# Shaping an antibody Fv against the UPF0473 protein EROP_13370

The target is the UPF0473 protein EROP_13370 from Bacillota, or possibly one domain of it: MLDSNSLYVKDENGEEVKMTILFTFDAPEGAQYVVFQKAGSEDGEIYASRYNDEGELIPIGSDEEWDMVEEVINTFIEDEENAED

The starting binder is an antibody Fv: VH: QVQLVQSGAEVKKPGSSVKVSCKASGGSLKFYAVSWVRQAPGQGLEYLGYINRYNGKTNYNEKFKGRVTITADKSTSTAYMELSSLRSEDTAVYYCARHRIRNPGEKGDIDVWGQGTMVTVSS VL: DVVMTQSPLSLPVTLGQPASISCRSSQSLLDSNGNSLLNWFQQRPGQSPRRLIYKAPNRDSGVPDRFSGSGSGTDFTLKISRVEAEDVGVYYCMQFLANPYTFGQGTKLEIK

Here is the predicted structure of the unmutated complex.
Amino acid sequence: MLDSNSLYVKDENGEEVKMTILFTFDAPEGAQYVVFQKAGSEDGEIYASRYNDEGELIPIGSDEEWDMVEEVINTFIEDEENAED
Amino acid sequence: QVQLVQSGAEVKKPGSSVKVSCKASGGSLKFYAVSWVRQAPGQGLEYLGYINRYNGKTNYNEKFKGRVTITADKSTSTAYMELSSLRSEDTAVYYCARHRIRNPGEKGDIDVWGQGTMVTVSS
Amino acid sequence: DVVMTQSPLSLPVTLGQPASISCRSSQSLLDSNGNSLLNWFQQRPGQSPRRLIYKAPNRDSGVPDRFSGSGSGTDFTLKISRVEAEDVGVYYCMQFLANPYTFGQGTKLEIK
Repeated sequence: MLDSNSLYVKDENGEEVKMTILFTFDAPEGAQYVVFQKAGSEDGEIYASRYNDEGELIPIGSDEEWDMVEEVINTFIEDEENAED
Repeated sequence: QVQLVQSGAEVKKPGSSVKVSCKASGGSLKFYAVSWVRQAPGQGLEYLGYINRYNGKTNYNEKFKGRVTITADKSTSTAYMELSSLRSEDTAVYYCARHRIRNPGEKGDIDVWGQGTMVTVSS
Repeated sequence: DVVMTQSPLSLPVTLGQPASISCRSSQSLLDSNGNSLLNWFQQRPGQSPRRLIYKAPNRDSGVPDRFSGSGSGTDFTLKISRVEAEDVGVYYCMQFLANPYTFGQGTKLEIK
């Protein structure tokens, strides 16, 4: 479930984990994606997921879907770095 | 295609330290964890540790804890690995590698490797 | 540490013949989703490693279909259905279930 800056997911043990949202984006066909990491996480791993209108996370499953998502993430990073200069 | 470009080969004396850089070409490392792996001549691959580029958090292989320092520069999107108190057995090619982004609850894997940096330690 | 054991360590093969490389882990590499957290890498002479198989048995993009991964949990196999000259190199399995990530010893594939 999404709120303004964070979301909660269940880990492999069923425990809720707070995540910090880095950004969101919409694909041309209307699918919605969120990019996030664990709040306060020392491992610093980056995650992505599709989400629905109710804020529920839907796993990204196909190689084609991952390729598109990673392309958007790489573009976002490049644009942010260029804008700071 | 993202490529990882590492700094050039180094020749070092025992007891000194070496710092190897790793930067992305055709992309950025900003949201990626970066791992370091080494390979001594004629031998296999050995994992050193990683850094999360976004928040600077690190995890080290205990074998190297105390001698290895992995860092990142936010402004240049460059990751670094420094190995101190060098010995002849530290002679190896040092690789950086990128972790992929994944679904929550999944472990990351290494998908893109740098070209390697040869570090030779000799007296 | 999770110990990864490859066999054979040296694999001479005649061009056009199949090759098979075994990798065994000291513990199950299954995660809670049923994925085996094992990758296979190819290292050609003088080059950095290249990923072939991710979360076995999934073949990476751009890897020829003569390469296939099989196995689950603790026992894994990389197969090359028909060896070509460009397949010469060292093949490594790597587990990424537990820190530190660990590699098998490598299998050197040579054309005889």

Numbering is sequential along each chain. Binder residues carry the prefix VH or VL, and all others belong to the target. Each effect described here rests on a computed assessment of a predicted structure, and neither is measured.

The site combines nonpolar and aromatic residues, including Leu22, Phe23, Phe36, Ile46, Tyr47 and Ile73, with acidic ones such as Asp43, Glu45 and Glu70. VH supplies most of the starting contacts. CDR-H1 lies near Asn74 and Phe76, CDR-H2 meets the loop around Gly44, and CDR-H3 reaches both the strand carrying Tyr47 and the helix carrying Trp66.

## Round 1: VH Ile101 to Tyr

What VH Ile101 to Tyr does is leave predicted binding about as it was. The CDR-H3 isoleucine rests against Ile46, Tyr47 and Ile73. Tyrosine keeps Ile46 and Ile73 but trades Tyr47 for Trp66 and Glu70, and VH Lys30 loses its salt bridge to Glu80. The ring seems an adequate nonpolar substitute, but the starting design remains the current lead.

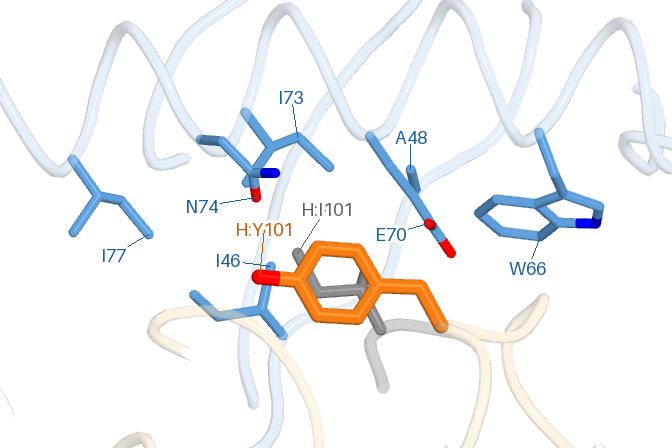
VH Ile101 (old side chain, gray) to Tyr (new, orange), with target residues including Ile46, Trp66, Glu70 and Ile73 in blue. Each close-up shows one of several predicted models, with close polar atoms joined by dashes; only those that persist from model to model count as bonds in the text.

## Round 2: VH Tyr50 to Arg

The VH Tyr50 to Arg variant is predicted to gain a great deal of affinity. The CDR-H2 tyrosine lies against Asp43, whereas arginine forms a salt bridge with Glu45, taking that partner over from VH Arg102. A positive charge plausibly suits this acidic loop. Elsewhere, VH Val2 and VH Ser28 pick up Asn74 and VH Tyr32 meets Ile73, while VH Lys30 and VH Phe31 release Ile77. This variant becomes the current lead.

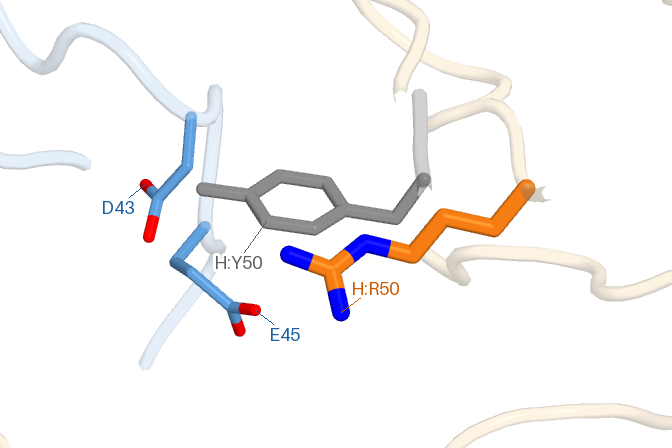
VH Tyr50 to Arg, with Asp43 and Glu45.

## Round 3: VH Arg98 to Gln

Compared with the current lead, VH Arg98 to Gln produces much looser predicted binding. The arginine, at the base of CDR-H3, hydrogen-bonds to Asn74. The variant cannot be placed reliably on the target, so its contacts are unknown. Arginine may matter for that bond or for supporting the loop, and it stays.

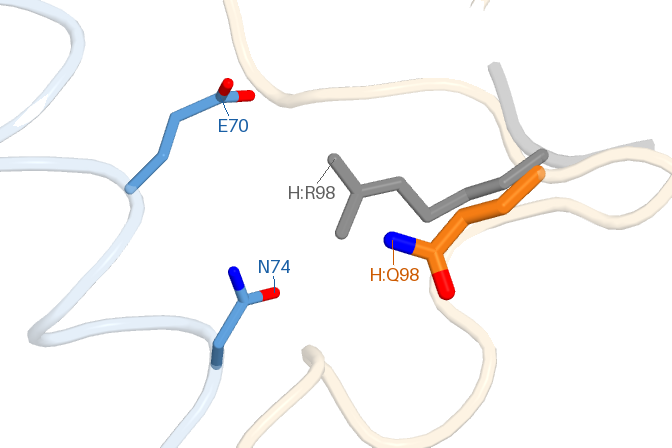
VH Arg98 to Gln, laid onto the earlier design's pose, with Glu70 and Asn74.

## Round 4: VH Pro104 to Tyr

What VH Pro104 to Tyr does is boost predicted binding. Proline at this CDR-H3 position touches Phe36 and Tyr47. Tyrosine keeps both and extends to Val9 and Met19, so the larger ring probably buries more nonpolar surface on the target's strands. The substitution joins VH Arg50 in the current lead.

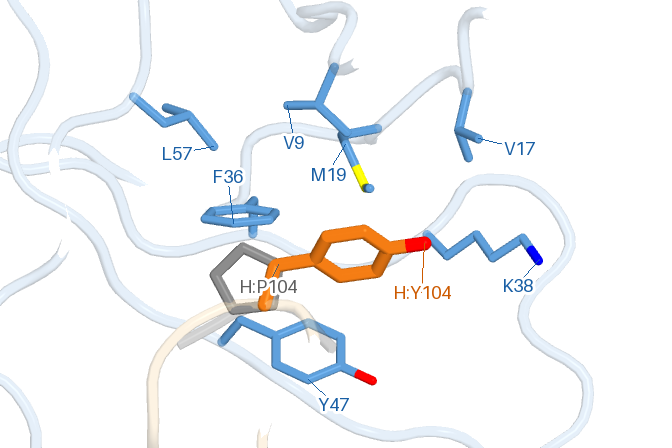
VH Pro104 to Tyr, with Val9, Met19, Phe36 and Tyr47.

## Round 5: VH Arg102 to Lys

The VH Arg102 to Lys variant is expected to lose affinity. In the current lead, this CDR-H3 arginine lies against Trp66, pairs with Glu70 and bonds backbone to backbone with Ala48. Lysine keeps the backbone bond but turns toward Glu45 and Tyr47. Charge alone seems insufficient, perhaps because the flat guanidinium group fits Trp66 and Glu70 better. Arginine is retained.

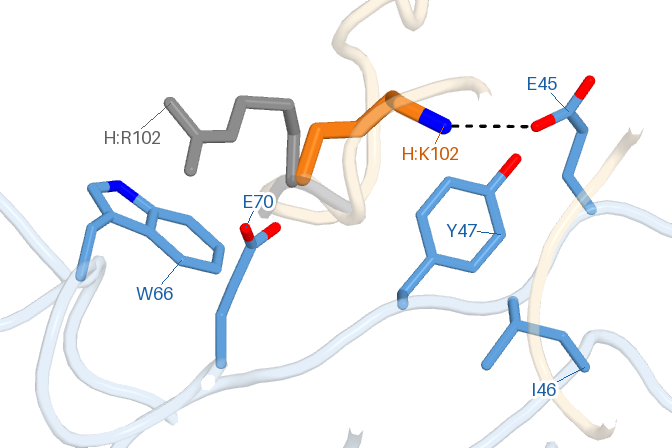
VH Arg102 to Lys, with Glu45, Tyr47, Trp66 and Glu70.

## Round 6: VH Ser28 to Asn

Against the current lead, VH Ser28 to Asn gives roughly equivalent computed binding. The CDR-H1 serine holds Asn74 through a hydrogen bond between backbones. Asparagine preserves it and adds bonds to the backbones of Ile73 and Asn74, but those from VH Ile101 to Glu70 and VL Tyr54 to Asp63 disappear. Gains and losses may cancel, and serine stays.

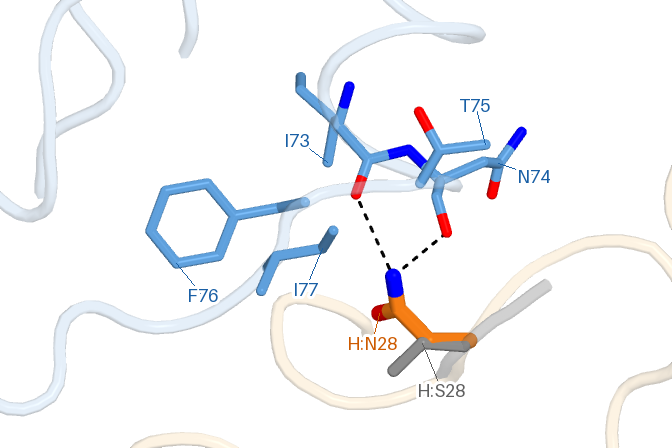
VH Ser28 to Asn, with Ile73 and Asn74.

## Round 7: VH Asn103 to Asp

What VH Asn103 to Asp does is sharply reduce predicted binding. Both side chains sit against Pro59 and bond to the backbone of Ile60, and aspartate even adds Trp66, so the contacts do not explain the loss. One possibility is that a new negative charge in CDR-H3 is costly against so acidic a target. The substitution is dropped.

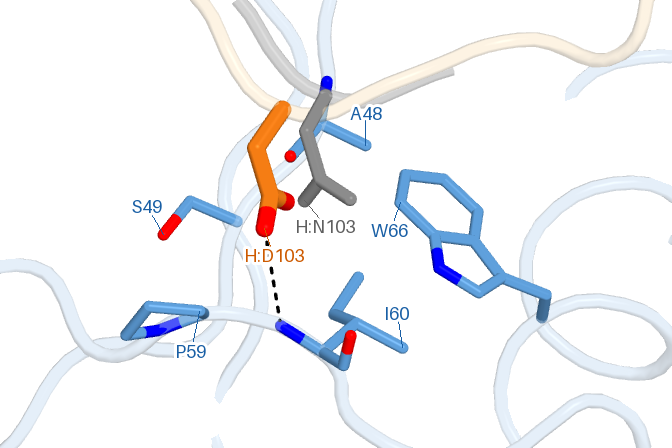
VH Asn103 to Asp, with Pro59, Ile60 and Trp66.

## Round 8: VH Arg50 to Asn

The VH Arg50 to Asn variant is predicted to lose much of its affinity. In the current lead the arginine only grazes Glu45, and asparagine finds no consistent partner. So faint a contact hardly accounts for the result, but arginine's advantage over both tyrosine and asparagine suggests a longer-range attraction to the acidic loop. Arginine stays.

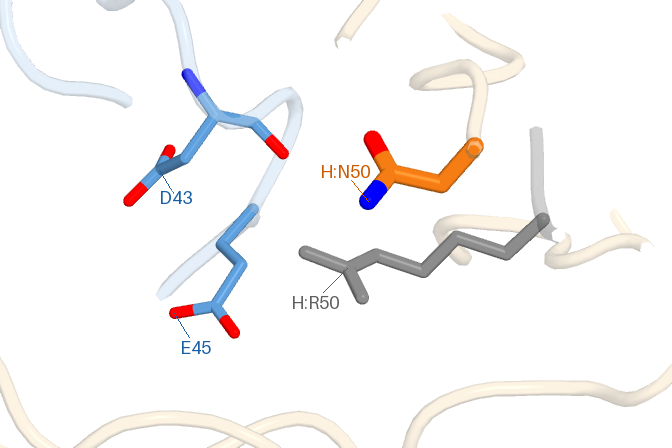
VH Arg50 to Asn, with Asp43 and Glu45.

## Round 9: VH Ser28 to Gly

VH Ser28 to Gly produces modelled binding comparable to that of the current lead. The backbone bond to Asn74 needs no side chain and survives, which probably explains the tolerance. VH Lys30 gains Phe76, and VH Asn55 bonds to Gln37 and Gly44, without evident benefit. The current lead is unchanged.

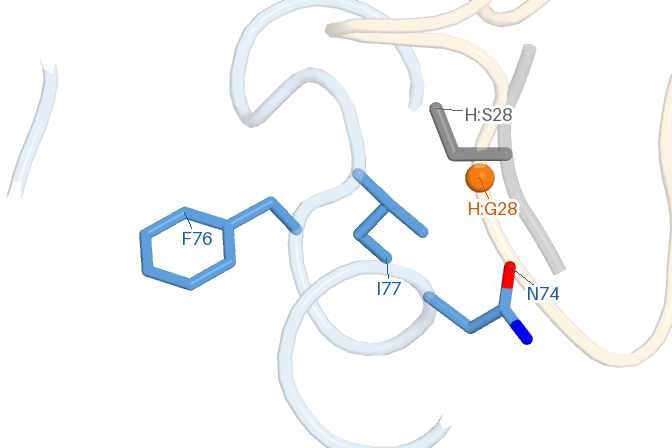
VH Ser28 to Gly, with Asn74, Phe76 and Ile77.

## Round 10: VH Tyr32 to Asn

The effect of VH Tyr32 to Asn is to reduce predicted binding. The CDR-H1 tyrosine leans on Ile73 in the helix, while the smaller asparagine merely brushes Glu70 and Asn74. Lost nonpolar packing is the likely cost, and tyrosine is kept.

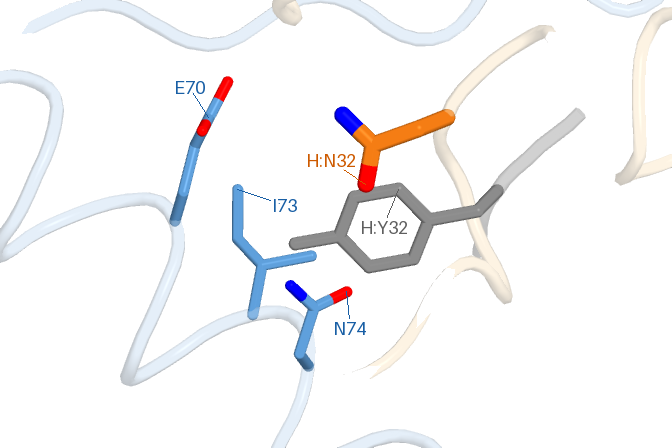
VH Tyr32 to Asn, with Glu70, Ile73 and Asn74.

## Round 11: VH Arg102 to Glu

The VH Arg102 to Glu variant is computed to lose affinity. The backbone bond to Ala48 persists, but the contacts with Trp66 and Glu70 vanish. VH Ile101 also loses its bond to Glu70, and VH Tyr104 leaves Val9. Since lysine and glutamate both fall short despite opposite charges, arginine's particular fit seems to matter, and it remains.

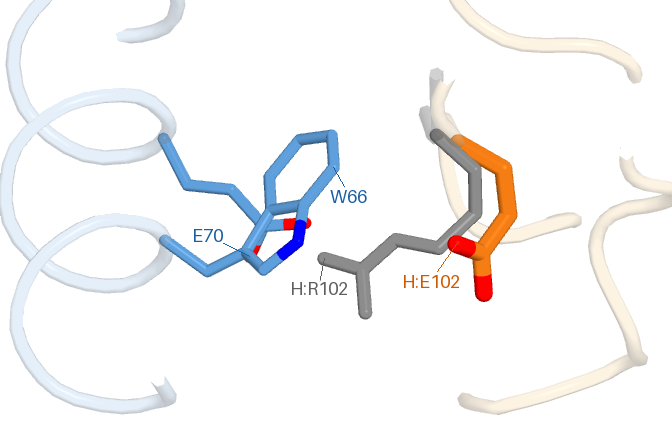
VH Arg102 to Glu, with Trp66 and Glu70.

## Round 12: VH Ile101 to Lys

Relative to the current lead, VH Ile101 to Lys produces far looser predicted binding. Lysine abandons Ile46, Tyr47 and Ile73 for a salt bridge with Glu45, and the Fv shifts on the target. VH Arg100 gains salt bridges to Asp63, Asp67 and Glu70, but VH Phe31 comes away from Leu22 and Phe23. The new charge pairs apparently cannot replace the hydrophobic packing. Isoleucine stays.

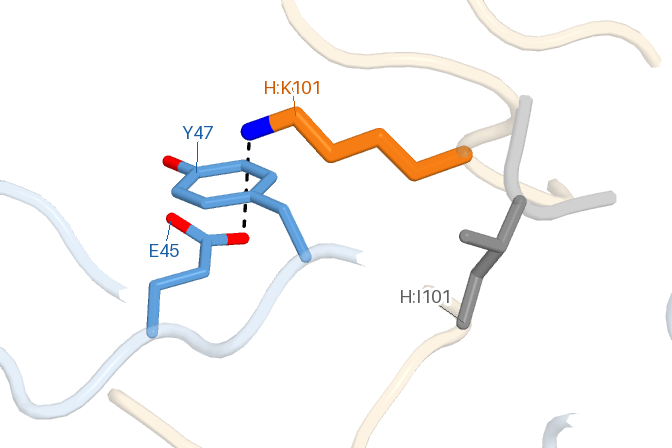
VH Ile101 to Lys, with the old binder laid onto the new pose, beside Glu45 and Tyr47.

## Round 13: VH Ser28 to Thr

What VH Ser28 to Thr does is leave computed binding essentially unchanged. Threonine still bonds to Asn74 through its backbone and adds packing against Asn74 and Ile77, while VH Ile101 gains Ala48 and loses its bond to Glu70. Again the side chain seems to count for little, and serine is kept.

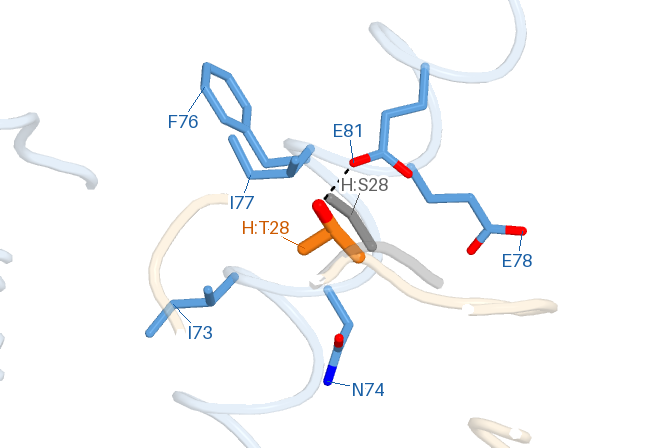
VH Ser28 to Thr, with Asn74 and Ile77.

## Round 14: VH Tyr32 to Arg

The VH Tyr32 to Arg variant is expected to lose affinity. Arginine forms a salt bridge with Glu70 and a hydrogen bond with Asn74, but both this position and VH Phe31 lose contact with Ile73. Together with the asparagine result, this suggests that covering Ile73 is worth more than the added polar contacts. Tyrosine remains.

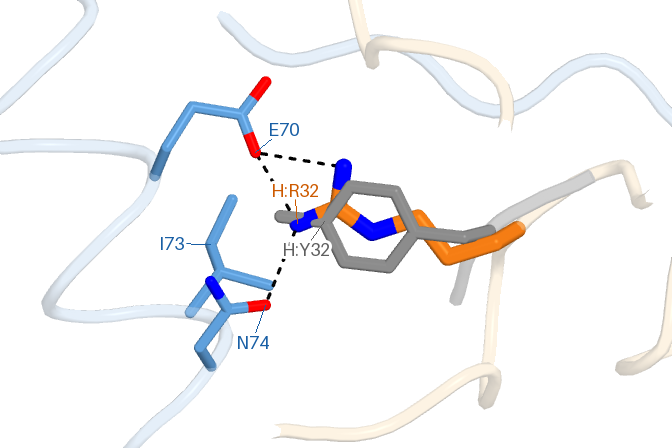
VH Tyr32 to Arg, with Glu70, Ile73 and Asn74.

## Round 15: VL Ser32 to Arg

Compared with the current lead, VL Ser32 to Arg gives similar predicted binding. Serine and arginine alike only skim Glu12 from this CDR-L1 position, and no salt bridge forms. The charge is probably too peripheral to help, and it is not carried forward.

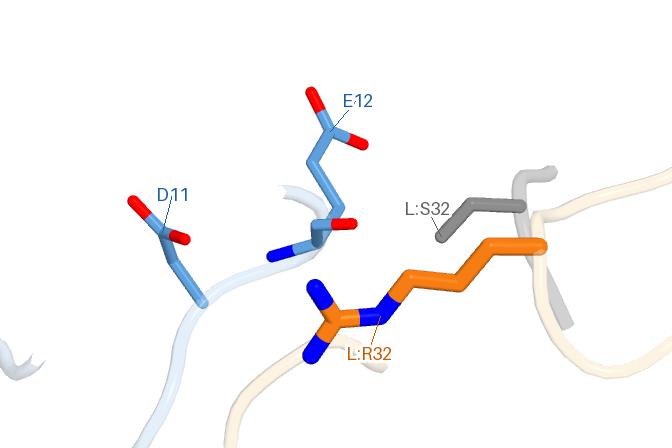
VL Ser32 to Arg, with Asp11 and Glu12.

## Round 16: VH Gly27 to Glu

What VH Gly27 to Glu does is weaken modelled binding. The CDR-H1 glycine scarcely reaches Asn74, whereas glutamate rests against it. VH Arg100 gains salt bridges to Asp67 and Glu70, and VH Ile101 loses its bond to Glu70. These contacts give no clear explanation, though added negative charge or lost backbone freedom could contribute. Glycine stays.

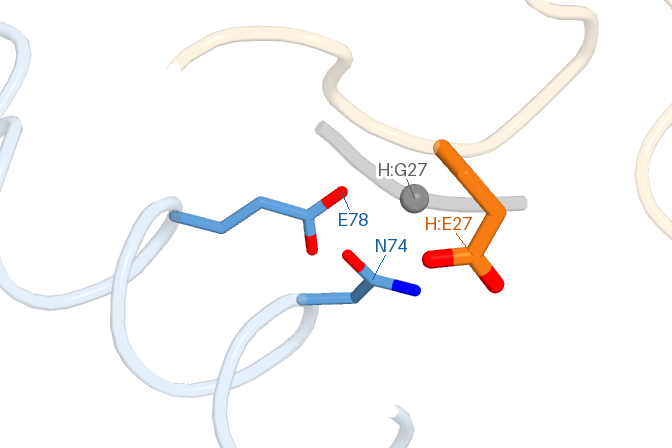
VH Gly27 to Glu, with Asn74 and Glu78.

## Round 17: VH Ile101 to Asn

The VH Ile101 to Asn variant is predicted to suffer a large loss of affinity. Packing against Ile46, Tyr47 and Ile73 gives way to glancing contacts with Ile46, Trp66 and Glu70. The Fv moves, VH Phe31 leaves Leu22 and Phe23, and VH Arg102 loses its bond to Ala48. As with lysine, new salt bridges from VH Arg100 do not appear to compensate for the missing nonpolar bulk. Isoleucine is retained.

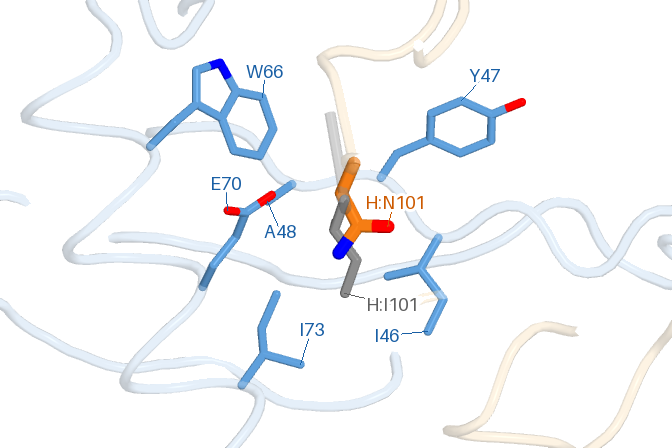
VH Ile101 to Asn, with Ile46, Tyr47, Trp66, Glu70 and Ile73.

## Round 18: VH Tyr104 to Phe

Set beside the current lead, VH Tyr104 to Phe produces nearly equivalent predicted binding. Both rings contact Val9, Met19, Phe36 and Tyr47, suggesting that the gain over proline comes from the ring and that the hydroxyl is dispensable. Tyrosine stays.

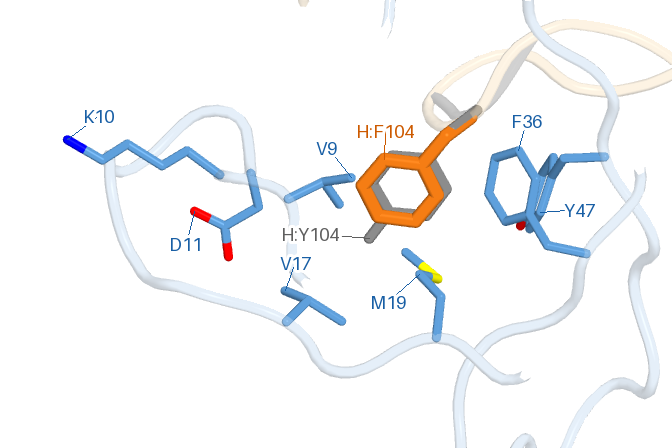
VH Tyr104 to Phe, with Val9, Met19, Phe36 and Tyr47.

## The final design and what the target favors

The best design overall combines VH Tyr50 to Arg with VH Pro104 to Tyr: VH: QVQLVQSGAEVKKPGSSVKVSCKASGGSLKFYAVSWVRQAPGQGLEYLGRINRYNGKTNYNEKFKGRVTITADKSTSTAYMELSSLRSEDTAVYYCARHRIRNYGEKGDIDVWGQGTMVTVSS VL: DVVMTQSPLSLPVTLGQPASISCRSSQSLLDSNGNSLLNWFQQRPGQSPRRLIYKAPNRDSGVPDRFSGSGSGTDFTLKISRVEAEDVGVYYCMQFLANPYTFGQGTKLEIK

It is predicted to bind far better than the starting Fv, although confidence in its modelled interface is only moderate.

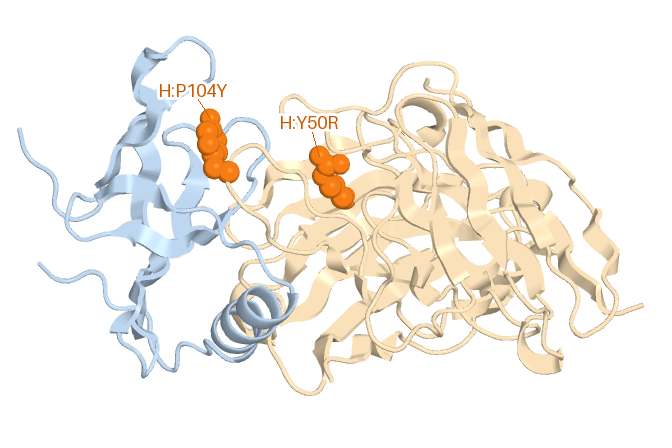
The final complex, with the target pale blue, the binder pale orange, and the substituted VH Arg50 and VH Tyr104 as orange spheres.

The predictions favor a hydrophobic center. VH position 101 needs nonpolar bulk against Ile46 and Ile73, which isoleucine or tyrosine supplies. VH position 104 does best with an aromatic ring reaching Val9 and Met19. VH Tyr32 covers Ile73, and VH Phe31, itself never varied, spans Leu22, Phe23, Ile46, Ile73 and Phe76.

Around that center, the predictions favor arginine at VH position 50 near Glu45, at VH position 98 beside Asn74, and at VH position 102 against Trp66 and Glu70, along with a neutral VH Asn103 at the backbone of Ile60. VH position 28 and VL position 32 tolerate the substitutions tried.

The predictions disfavor acidic side chains at VH positions 27, 102 and 103, and polar or charged replacements that give up the packing at VH positions 32 and 101. Even on this acidic target, added positive charge appears useful only where it faces an acidic patch and leaves the hydrophobic center intact.